# Replacements at a nanobody's interface with a DUF1330 protein

An arginine projects from a helix of the target, a DUF1330 domain-containing protein from Hyphomicrobiales, within reach of both CDR1 and CDR3 of a nanobody. The site around it spans helix and strand, mixing charged and nonpolar side chains.

Target sequence: MPAYVVIEVEVTEPAAYEEYRSQVPATIQKHGGKPLARGFTERLEGDTPFDRMSVIEFPDAETARTWFGSDEVRILNAMRQKSARSSAKLIVPS

Starting nanobody: QVQLQESGGGLVQAGGSLRLSCTYSGQTSSIDAIGWFRQAPGKERETVATIFWINSYTQYADAVKGRFTISRDNAKDTVYLEMNSLKPEDTAVYYCASRDERKWDPDFDNWGQGTQVTVSS

Co-folded model of the target and the binder:
Amino acid sequence: MPAYVVIEVEVTEPAAYEEYRSQVPATIQKHGGKPLARGFTERLEGDTPFDRMSVIEFPDAETARTWFGSDEVRILNAMRQKSARSSAKLIVPS
Amino acid sequence: QVQLQESGGGLVQAGGSLRLSCTYSGQTSSIDAIGWFRQAPGKERETVATIFWINSYTQYADAVKGRFTISRDNAKDTVYLEMNSLKPEDTAVYYCASRDERKWDPDFDNWGQGTQVTVSS
């Protein structure tokens, strides 16, 4: 059952964010993730600060959790949190 | 699609200055950065300077720091490269390129045609 990771950001520290962004695609590929969509977002409703979104598909929720919790990605996630207001959520299969 | 047009190249003496312009048009709403690159004969293309849309954050190659300035004029849809204290080794074809936020690879993949800069001694 595929699982989906949704990451939203508002960049606050551009230099550090670019360092994060440059490294993350290789980790997705390494863990069998498939990039589905990313881009600037248009606010249709709501009051969140985020203006960029990424959607990543994984073969299952366990694979997504392994990717997100891996040593290399934990370092990258810390870079993202220091460089952006951000959330990351997993859409679990029912 | 995005169209990029460079202008402002030419011949200048060492120590001189030039300003390059990169005008962007078309479907530009997803651009998140524009960079200047250069390629000298027989050499690989190299990054010169990049301007990111967020906070107009800029990065420079070490070889041009303190001599070149990249800037953006949103009203004119133009990115500039102000080149000062030019040296013969700055001689190259200069290209601007855009990066699309929708792409996962952080590479610049939409390129202008290039403009020649020649610095004589």

Every structure here, and every gain, loss or lack of change in binding, is a computational estimate rather than a measurement. Residues are numbered sequentially along each chain, not by an antibody scheme. Each design makes its replacements in the baseline, the best nanobody so far.

## Tyr57Ile and Glu101Met

Q: Does predicted binding rise after Tyr57Ile and Glu101Met?

A: No, it falls sharply. In the baseline, Tyr57 of CDR2 rests against the target's Pro14 and Ala15. Glu101 of CDR3 forms salt bridges with target Arg21, Arg38 and Arg52, makes a backbone hydrogen bond to Arg38, and lies against Gly39 and Phe40. The new design cannot be placed reliably on the target. Removing an acid from among arginines is a plausible cause, but either replacement could contribute.

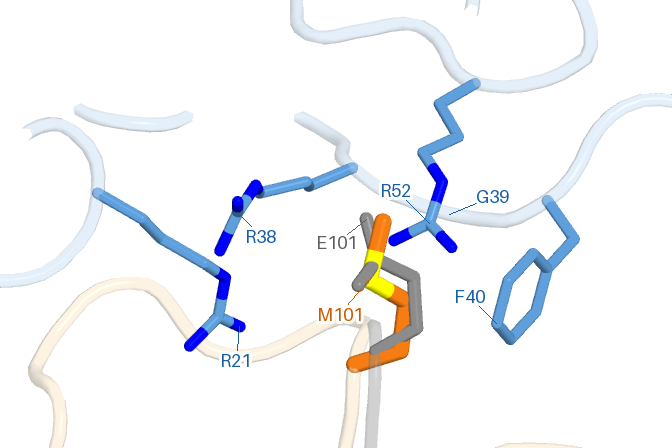
Glu101Met, with the old side chain in gray, the new one in orange, and target Arg21, Arg38, Gly39, Phe40 and Arg52 in blue. In every panel, a dashed line is a polar contact in that particular model; only those that persist from model to model count as bonds in the text.

## Tyr57Asp

Q: Would the Tyr57Asp design be expected to bind more weakly than the baseline, or more strongly?

A: More weakly, most likely. Aspartate still touches target Pro14 but gives up Ala15. The binder's Phe52 and Gln59 pick up contacts with Pro14 and Ala15 respectively, while its Ile54 loses target Val11. A short, charged side chain probably covers this nonpolar stretch of helix less well than a ring.

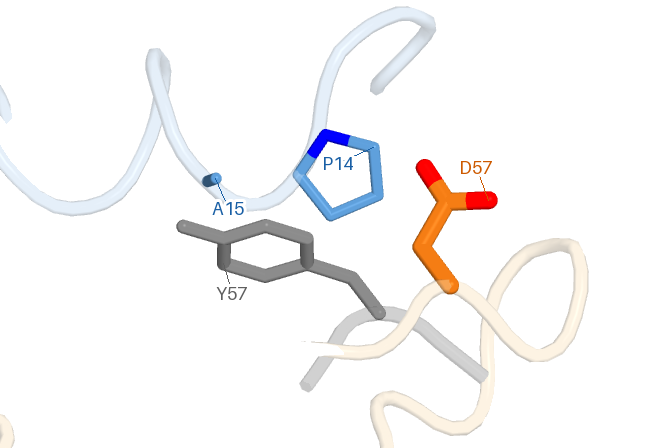
Tyr57Asp beside target Pro14 and Ala15.

## Glu101Thr

Q: What would you expect Glu101Thr to do to binding strength, if anything?

A: It is predicted to weaken it. Threonine keeps the backbone hydrogen bond to target Arg38 and the contact with Phe40, but the salt bridges to Arg21, Arg38 and Arg52 disappear. The binder's Trp104 also loses target Ala37. Because this replacement comes alone, it suggests that the arginine cluster favors a negative charge at position 101.

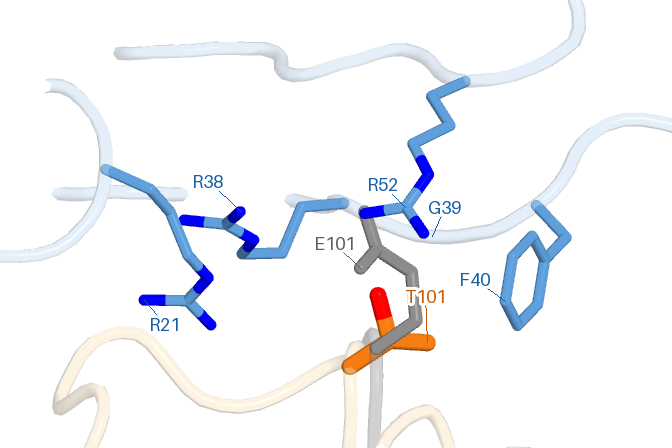
Glu101Thr with target Arg21, Arg38, Gly39, Phe40 and Arg52.

## Glu101Ser and Arg102Glu

Q: Does the design with Glu101Ser and Arg102Glu show enhanced affinity over the baseline?

A: No, its computed affinity is greatly diminished. Serine cannot supply the salt bridges of Glu101, and the new acid sits at a CDR3 position where arginine only grazes target Arg38 and Gly39. No dependable model of the complex emerges, so the new contacts are unknown. An acid one position along apparently cannot stand in for the original.

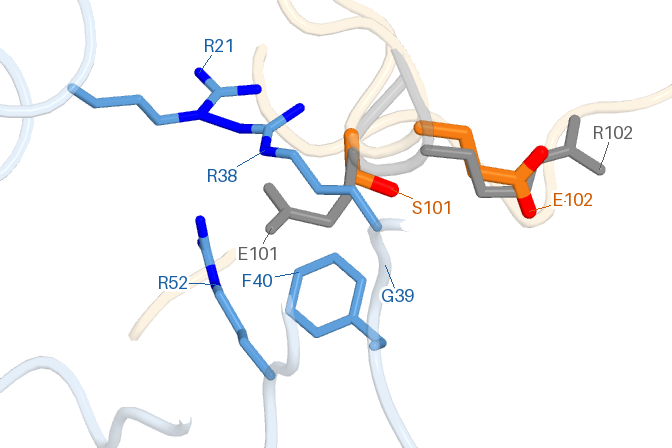
Glu101Ser and Arg102Glu with target Arg21, Arg38, Gly39, Phe40 and Arg52.

## Ile54Val

Q: Does modelled binding get worse or better with Ile54Val?

A: Better, most likely. Isoleucine at this CDR2 position touches target Val11, and valine keeps that contact while adding Pro14. Being one carbon smaller and still nonpolar, it may let the loop settle more snugly against this patch. Ile54Val joins the baseline.

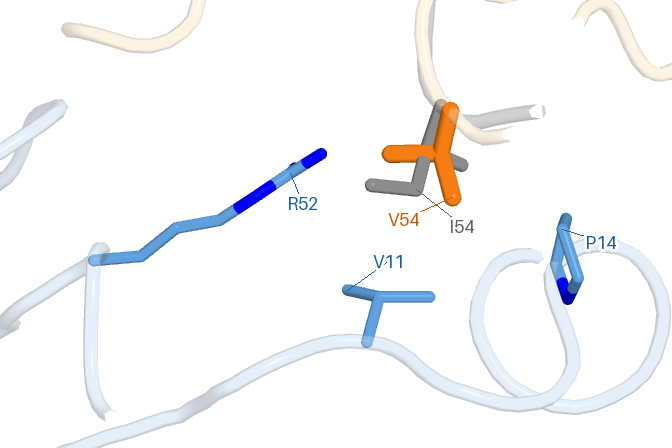
Ile54Val with target Val11, Pro14 and Arg52.

## Arg99Ile and Pro106Ile

Q: Is it true that Arg99Ile and Pro106Ile would leave binding unaffected?

A: No, binding is predicted to drop. Arg99 of CDR3 forms a salt bridge with target Glu18 while lying against the like-charged Arg21. Isoleucine loses the bridge and scarcely reaches Arg21. Ile106 keeps the proline's contact with target Ser22 and adds Arg21.

Elsewhere, binder Phe52 gains target Pro14 and binder Asp100 gains a backbone hydrogen bond to Arg21, while binder Asp32 leaves target Phe40. The lost salt bridge may outweigh the gains, though the replacements are not tested separately.

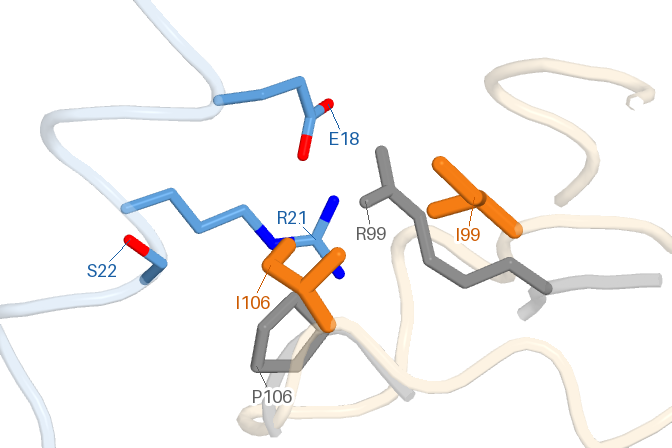
Arg99Ile and Pro106Ile with target Glu18, Arg21 and Ser22.

## Ile31Val

Q: Does predicted binding rise after Ile31Val?

A: No, it stays about flat. This CDR1 residue only brushes target Phe40, whether it is isoleucine or valine, so trimming it probably changes little at the interface. The baseline keeps Ile31.

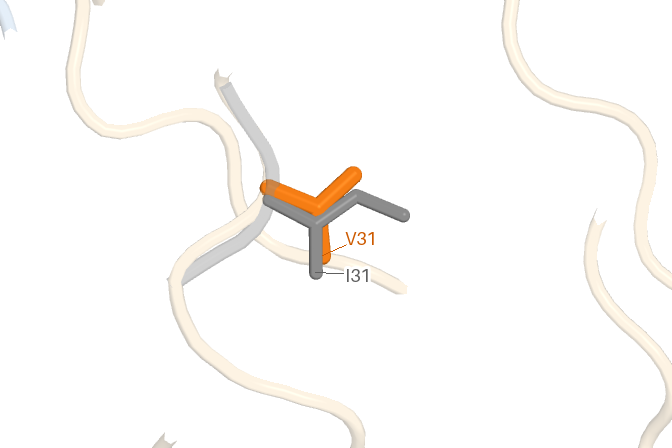
Ile31Val, with no target residue near enough to be drawn.

## Phe52Tyr and Arg102Leu

Q: Would the design with Phe52Tyr and Arg102Leu bind more weakly than the baseline, or more strongly?

A: More weakly, according to the prediction. In CDR2, tyrosine lies against target Glu18 as phenylalanine does. Leu102 settles against target Ala37 and Arg38, where arginine makes little contact.

Neighboring contacts shift too. Binder Asn55 gains a hydrogen bond to the backbone of target Val11 and touches Pro14, binder Val54 trades Pro14 for target Arg52, and binder Asp32 loses both target Phe40 and its salt bridge with Arg52. These mixed changes do not clearly explain the decline or assign it to either replacement.

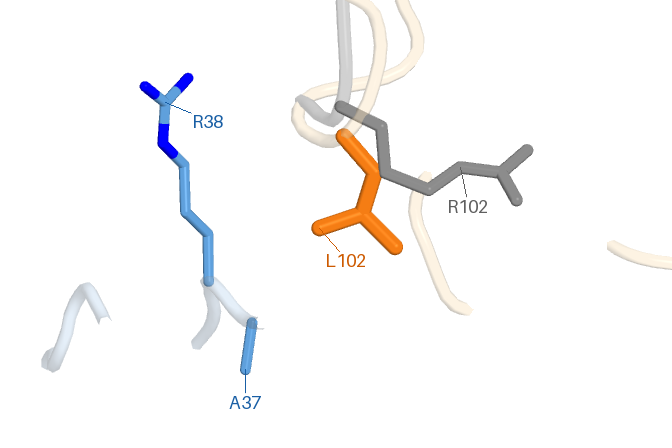
Arg102Leu beside target Ala37 and Arg38, with the old binder laid onto the new pose.

## Tyr57Phe

Q: What would you expect Tyr57Phe to do to binding strength, if anything?

A: Probably nothing, as computed binding is about the same. Phenylalanine covers target Pro14 and Ala15 just as tyrosine does. Taken with Tyr57Asp, this suggests that the ring matters and the hydroxyl is dispensable. Tyr57 stays in the baseline.

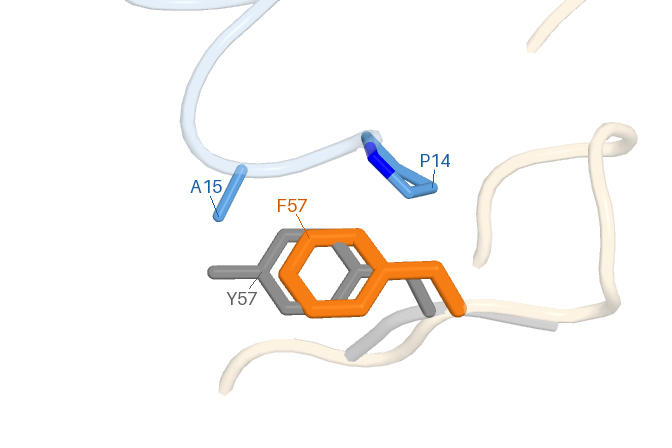
Tyr57Phe beside target Pro14 and Ala15.

## Asp32Ile and Val54Tyr

Q: Does the design with Asp32Ile and Val54Tyr show enhanced affinity over the baseline?

A: No, its predicted affinity is diminished. In CDR1, isoleucine keeps the contact with target Phe40 and removes an acid from near Glu18, but forfeits salt bridges with Arg21 and Arg52. Tyr54 retains target Val11 and Pro14, and also touches and hydrogen bonds to Glu18.

Binder Trp104 gains a backbone hydrogen bond to target Arg21, while binder Glu101 loses its salt bridge there. Reduced charge pairing is a reasonable explanation, although the bulkier tyrosine may share responsibility.

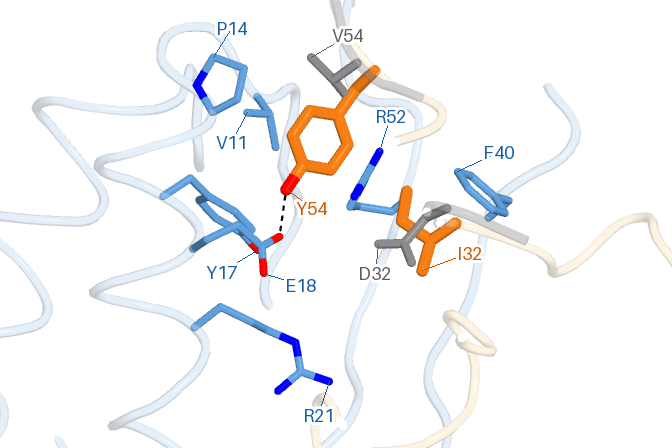
Asp32Ile and Val54Tyr with target Val11, Pro14, Tyr17, Glu18, Arg21, Phe40 and Arg52.

## Glu101Asp and Asp105Ser

Q: Does binding get worse or better with Glu101Asp and Asp105Ser?

A: Better, as modelled. Asp101 keeps the salt bridges with target Arg21, Arg38 and Arg52 and the backbone hydrogen bond to Arg38, but no longer lies against Gly39 and Phe40. Position 105, also in CDR3, stays peripheral: aspartate skims target Arg21 and Pro25, and serine skims Arg21 and Arg38.

Binder Trp53 and Val54 now cover target Phe40, and binder Asn55 hydrogen bonds to the backbone of target Val11. Binder Asp32 loses Phe40 and its bridge to Arg52, but escapes the like charge of target Glu18. The shorter acid may preserve charge pairing while letting CDR2 fit more closely, though neither replacement can be credited alone. Both enter the baseline.

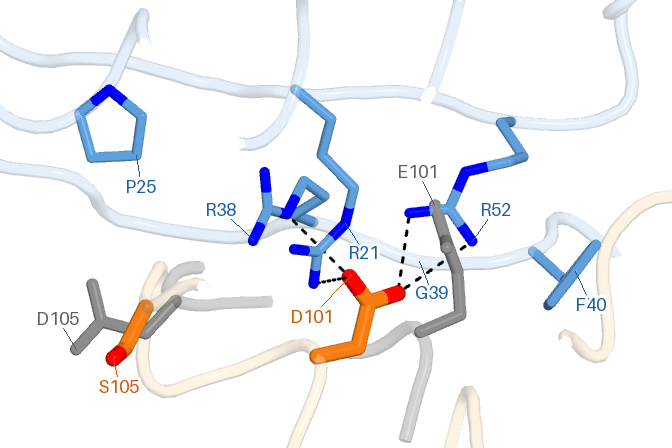
Glu101Asp and Asp105Ser with target Arg21, Pro25, Arg38, Gly39, Phe40 and Arg52.

## Pro106Asp

Q: Is it true that Pro106Asp would leave binding unaffected?

A: No, binding is expected to rise. Aspartate keeps the proline's contact with target Ser22 and adds a salt bridge with Arg21, which already pairs with the binder's Asp32 and Asp101. The new acid also comes near target Glu18, but the attraction seems to outweigh that repulsion. Pro106Asp is carried into the baseline.

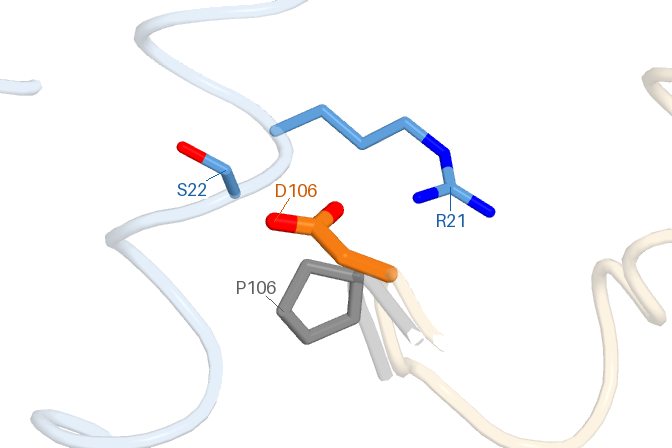
Pro106Asp beside target Arg21 and Ser22.

## Arg99Ser and Asp101Tyr

Q: Does computed binding rise after Arg99Ser and Asp101Tyr?

A: No, it falls steeply. In the baseline, Arg99 pairs with target Glu18, and Asp101 with target Arg21, Arg38 and Arg52. Both new side chains are uncharged, and the design finds no convincing position on the target. Lost charge pairing probably contributes, and tyrosine may also crowd the arginines, but the effects cannot be separated.

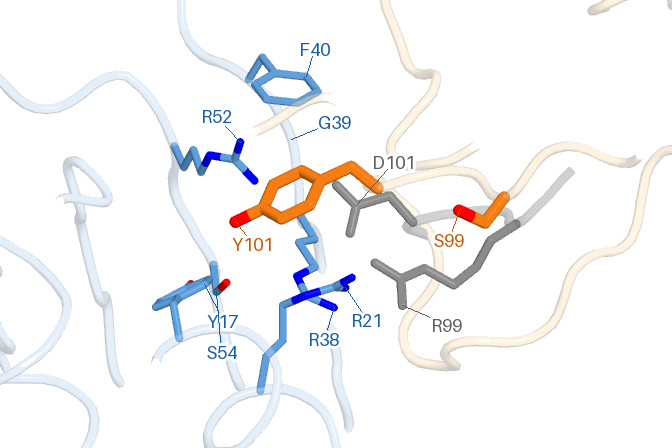
Arg99Ser and Asp101Tyr with target residues including Tyr17, Arg21, Arg38, Phe40 and Arg52.

## Asn55Arg

Q: Would the Asn55Arg design bind more weakly than the baseline, or more strongly?

A: Probably neither, since the predictions are roughly equal. Both side chains at this CDR2 position hydrogen bond to the backbone of target Val11 and lean on Pro14. Arginine gains no salt bridge, which may be why its charge brings no benefit. The baseline retains Asn55.

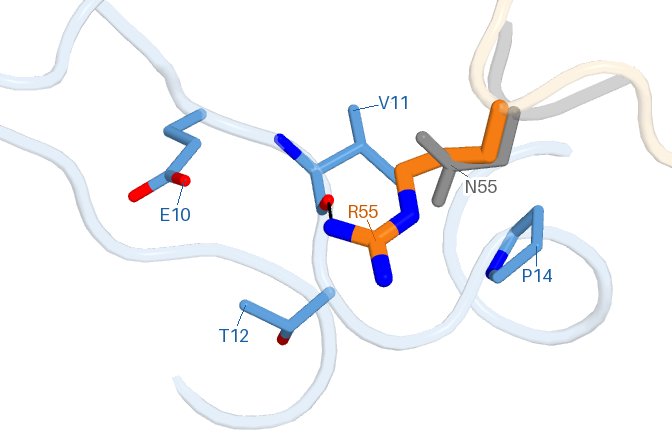
Asn55Arg with target Glu10, Val11, Thr12 and Pro14.

## Arg99Glu

Q: What would you expect Arg99Glu to do to binding strength, if anything?

A: It is predicted to weaken it greatly. Binder Arg99 lies against target Arg21, so an acid might seem a natural fit. However, the reversal removes the salt bridge with target Glu18 and would set a negative charge beside it, in a loop already rich in aspartates. There is no trustworthy bound structure to confirm this, but the inference fits the declines in the designs containing Arg99Ile and Arg99Ser.

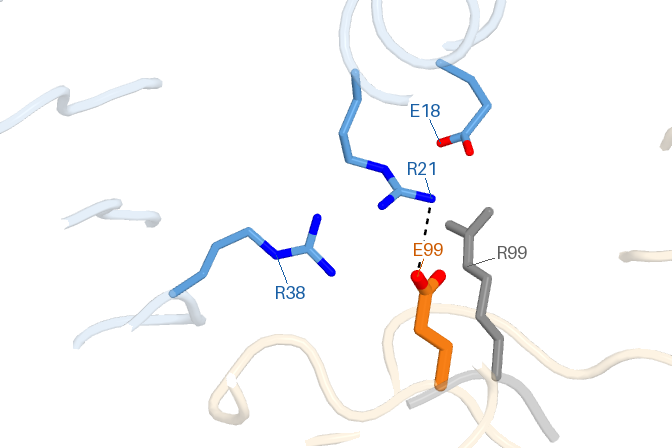
Arg99Glu with target Glu18, Arg21 and Arg38.

## Ser105Thr

Q: Does the Ser105Thr design show enhanced affinity over the baseline?

A: No, its modelled affinity is comparable. In the current baseline, Ser105 makes a backbone hydrogen bond to target Arg21, and threonine preserves it. A contact made through the main chain plausibly depends little on an extra methyl group. Ser105 remains.

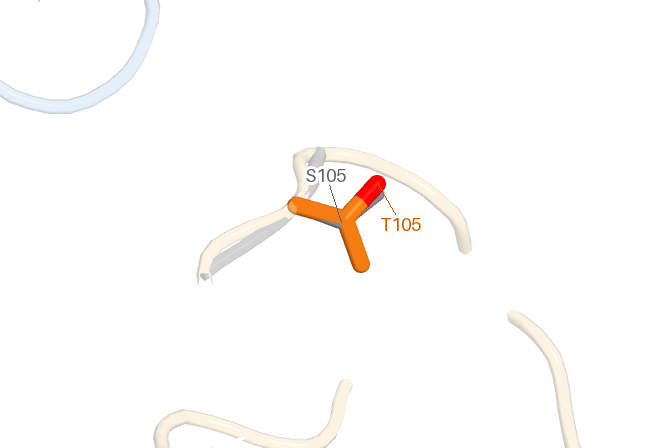
Ser105Thr, with no target residue close enough to appear.

## Trp104Tyr

Q: Does predicted binding get worse or better with Trp104Tyr?

A: Much worse, most likely. Trp104 of CDR3 lies between helix and strands, against the target's Pro25, Ile28, Pro35, Arg38, Ser54 and Ile56. Tyrosine keeps much of this and adds a hydrogen bond to the backbone of target Ala37, but no longer reaches Ser54 or Ile56. The smaller ring probably leaves a largely nonpolar pocket underfilled, a cost the hydrogen bond does not repay.

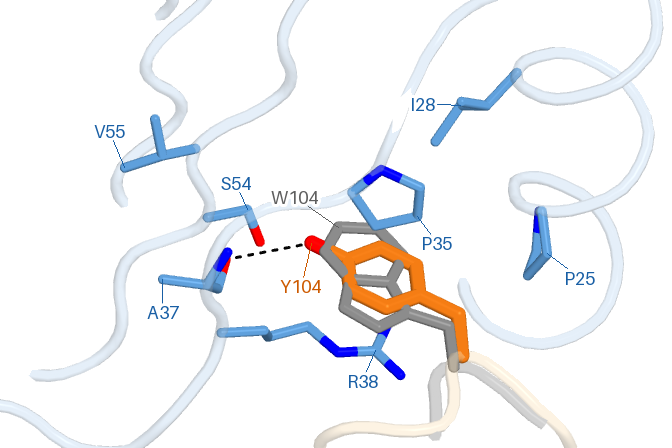
Trp104Tyr with target Pro25, Ile28, Pro35, Ala37, Arg38, Ser54 and Val55.

## Phe52Gly

Q: Is it true that Phe52Gly would leave binding unaffected?

A: No, computed binding drops a long way. The binder's Phe52 rests against target Glu18, and with glycine there the complex cannot be modelled with confidence. That contact alone hardly explains so large a fall. The ring may also support the shape of CDR2, which flexible glycine would loosen.

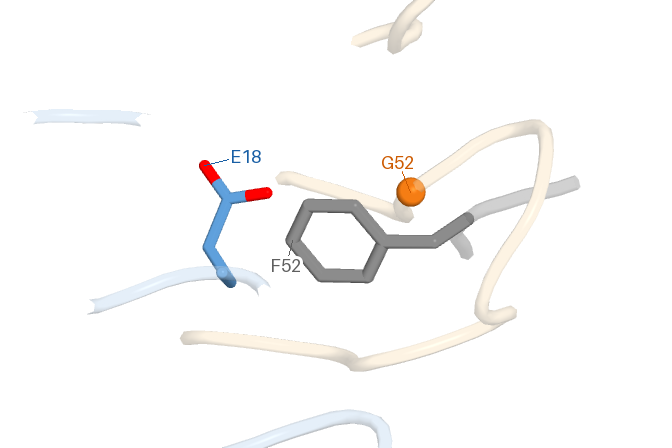
Phe52Gly beside target Glu18.

## The resulting nanobody

The best design overall carries Ile54Val, Glu101Asp, Asp105Ser and Pro106Asp. It is predicted to bind far better than the starting nanobody, and its interface is modelled with confidence.

Its sequence: QVQLQESGGGLVQAGGSLRLSCTYSGQTSSIDAIGWFRQAPGKERETVATIFWVNSYTQYADAVKGRFTISRDNAKDTVYLEMNSLKPEDTAVYYCASRDDRKWSDDFDNWGQGTQVTVSS

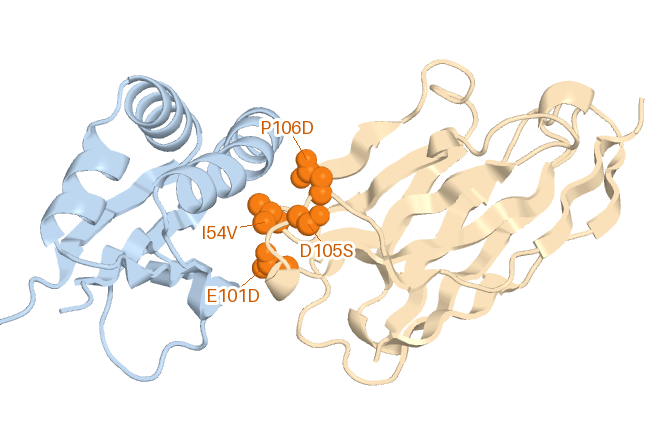
The whole final complex, with the target in pale blue, the binder in pale orange and the side chains that differ from the start as orange spheres.

## What this target wants from a binder

The predictions favor acids facing the target's Arg21, Arg38 and Arg52. Binder position 101 reaches this whole cluster with either glutamate or aspartate, and Asp32 and Asp106 add further pairing with Arg21. Placement appears to matter more than net charge, since binder position 99 does best as an arginine paired with target Glu18.

They also favor nonpolar side chains of suitable size: tryptophan at binder position 104 to fill the pocket between helix and strands, phenylalanine at 52, a compact valine at 54 beside target Val11, and an aromatic ring at 57 over target Pro14 and Ala15. Binder positions 31, 55 and 105 tolerate the single replacements tried.

The changes to avoid, on these predictions, are removing the acid at binder position 101, neutralizing or reversing Arg99, shrinking Trp104, stripping the ring from Phe52 and placing aspartate at 57. Designs that gain nonpolar contacts while surrendering the salt bridges of Arg99 or of position 101 fare worse than those that keep them.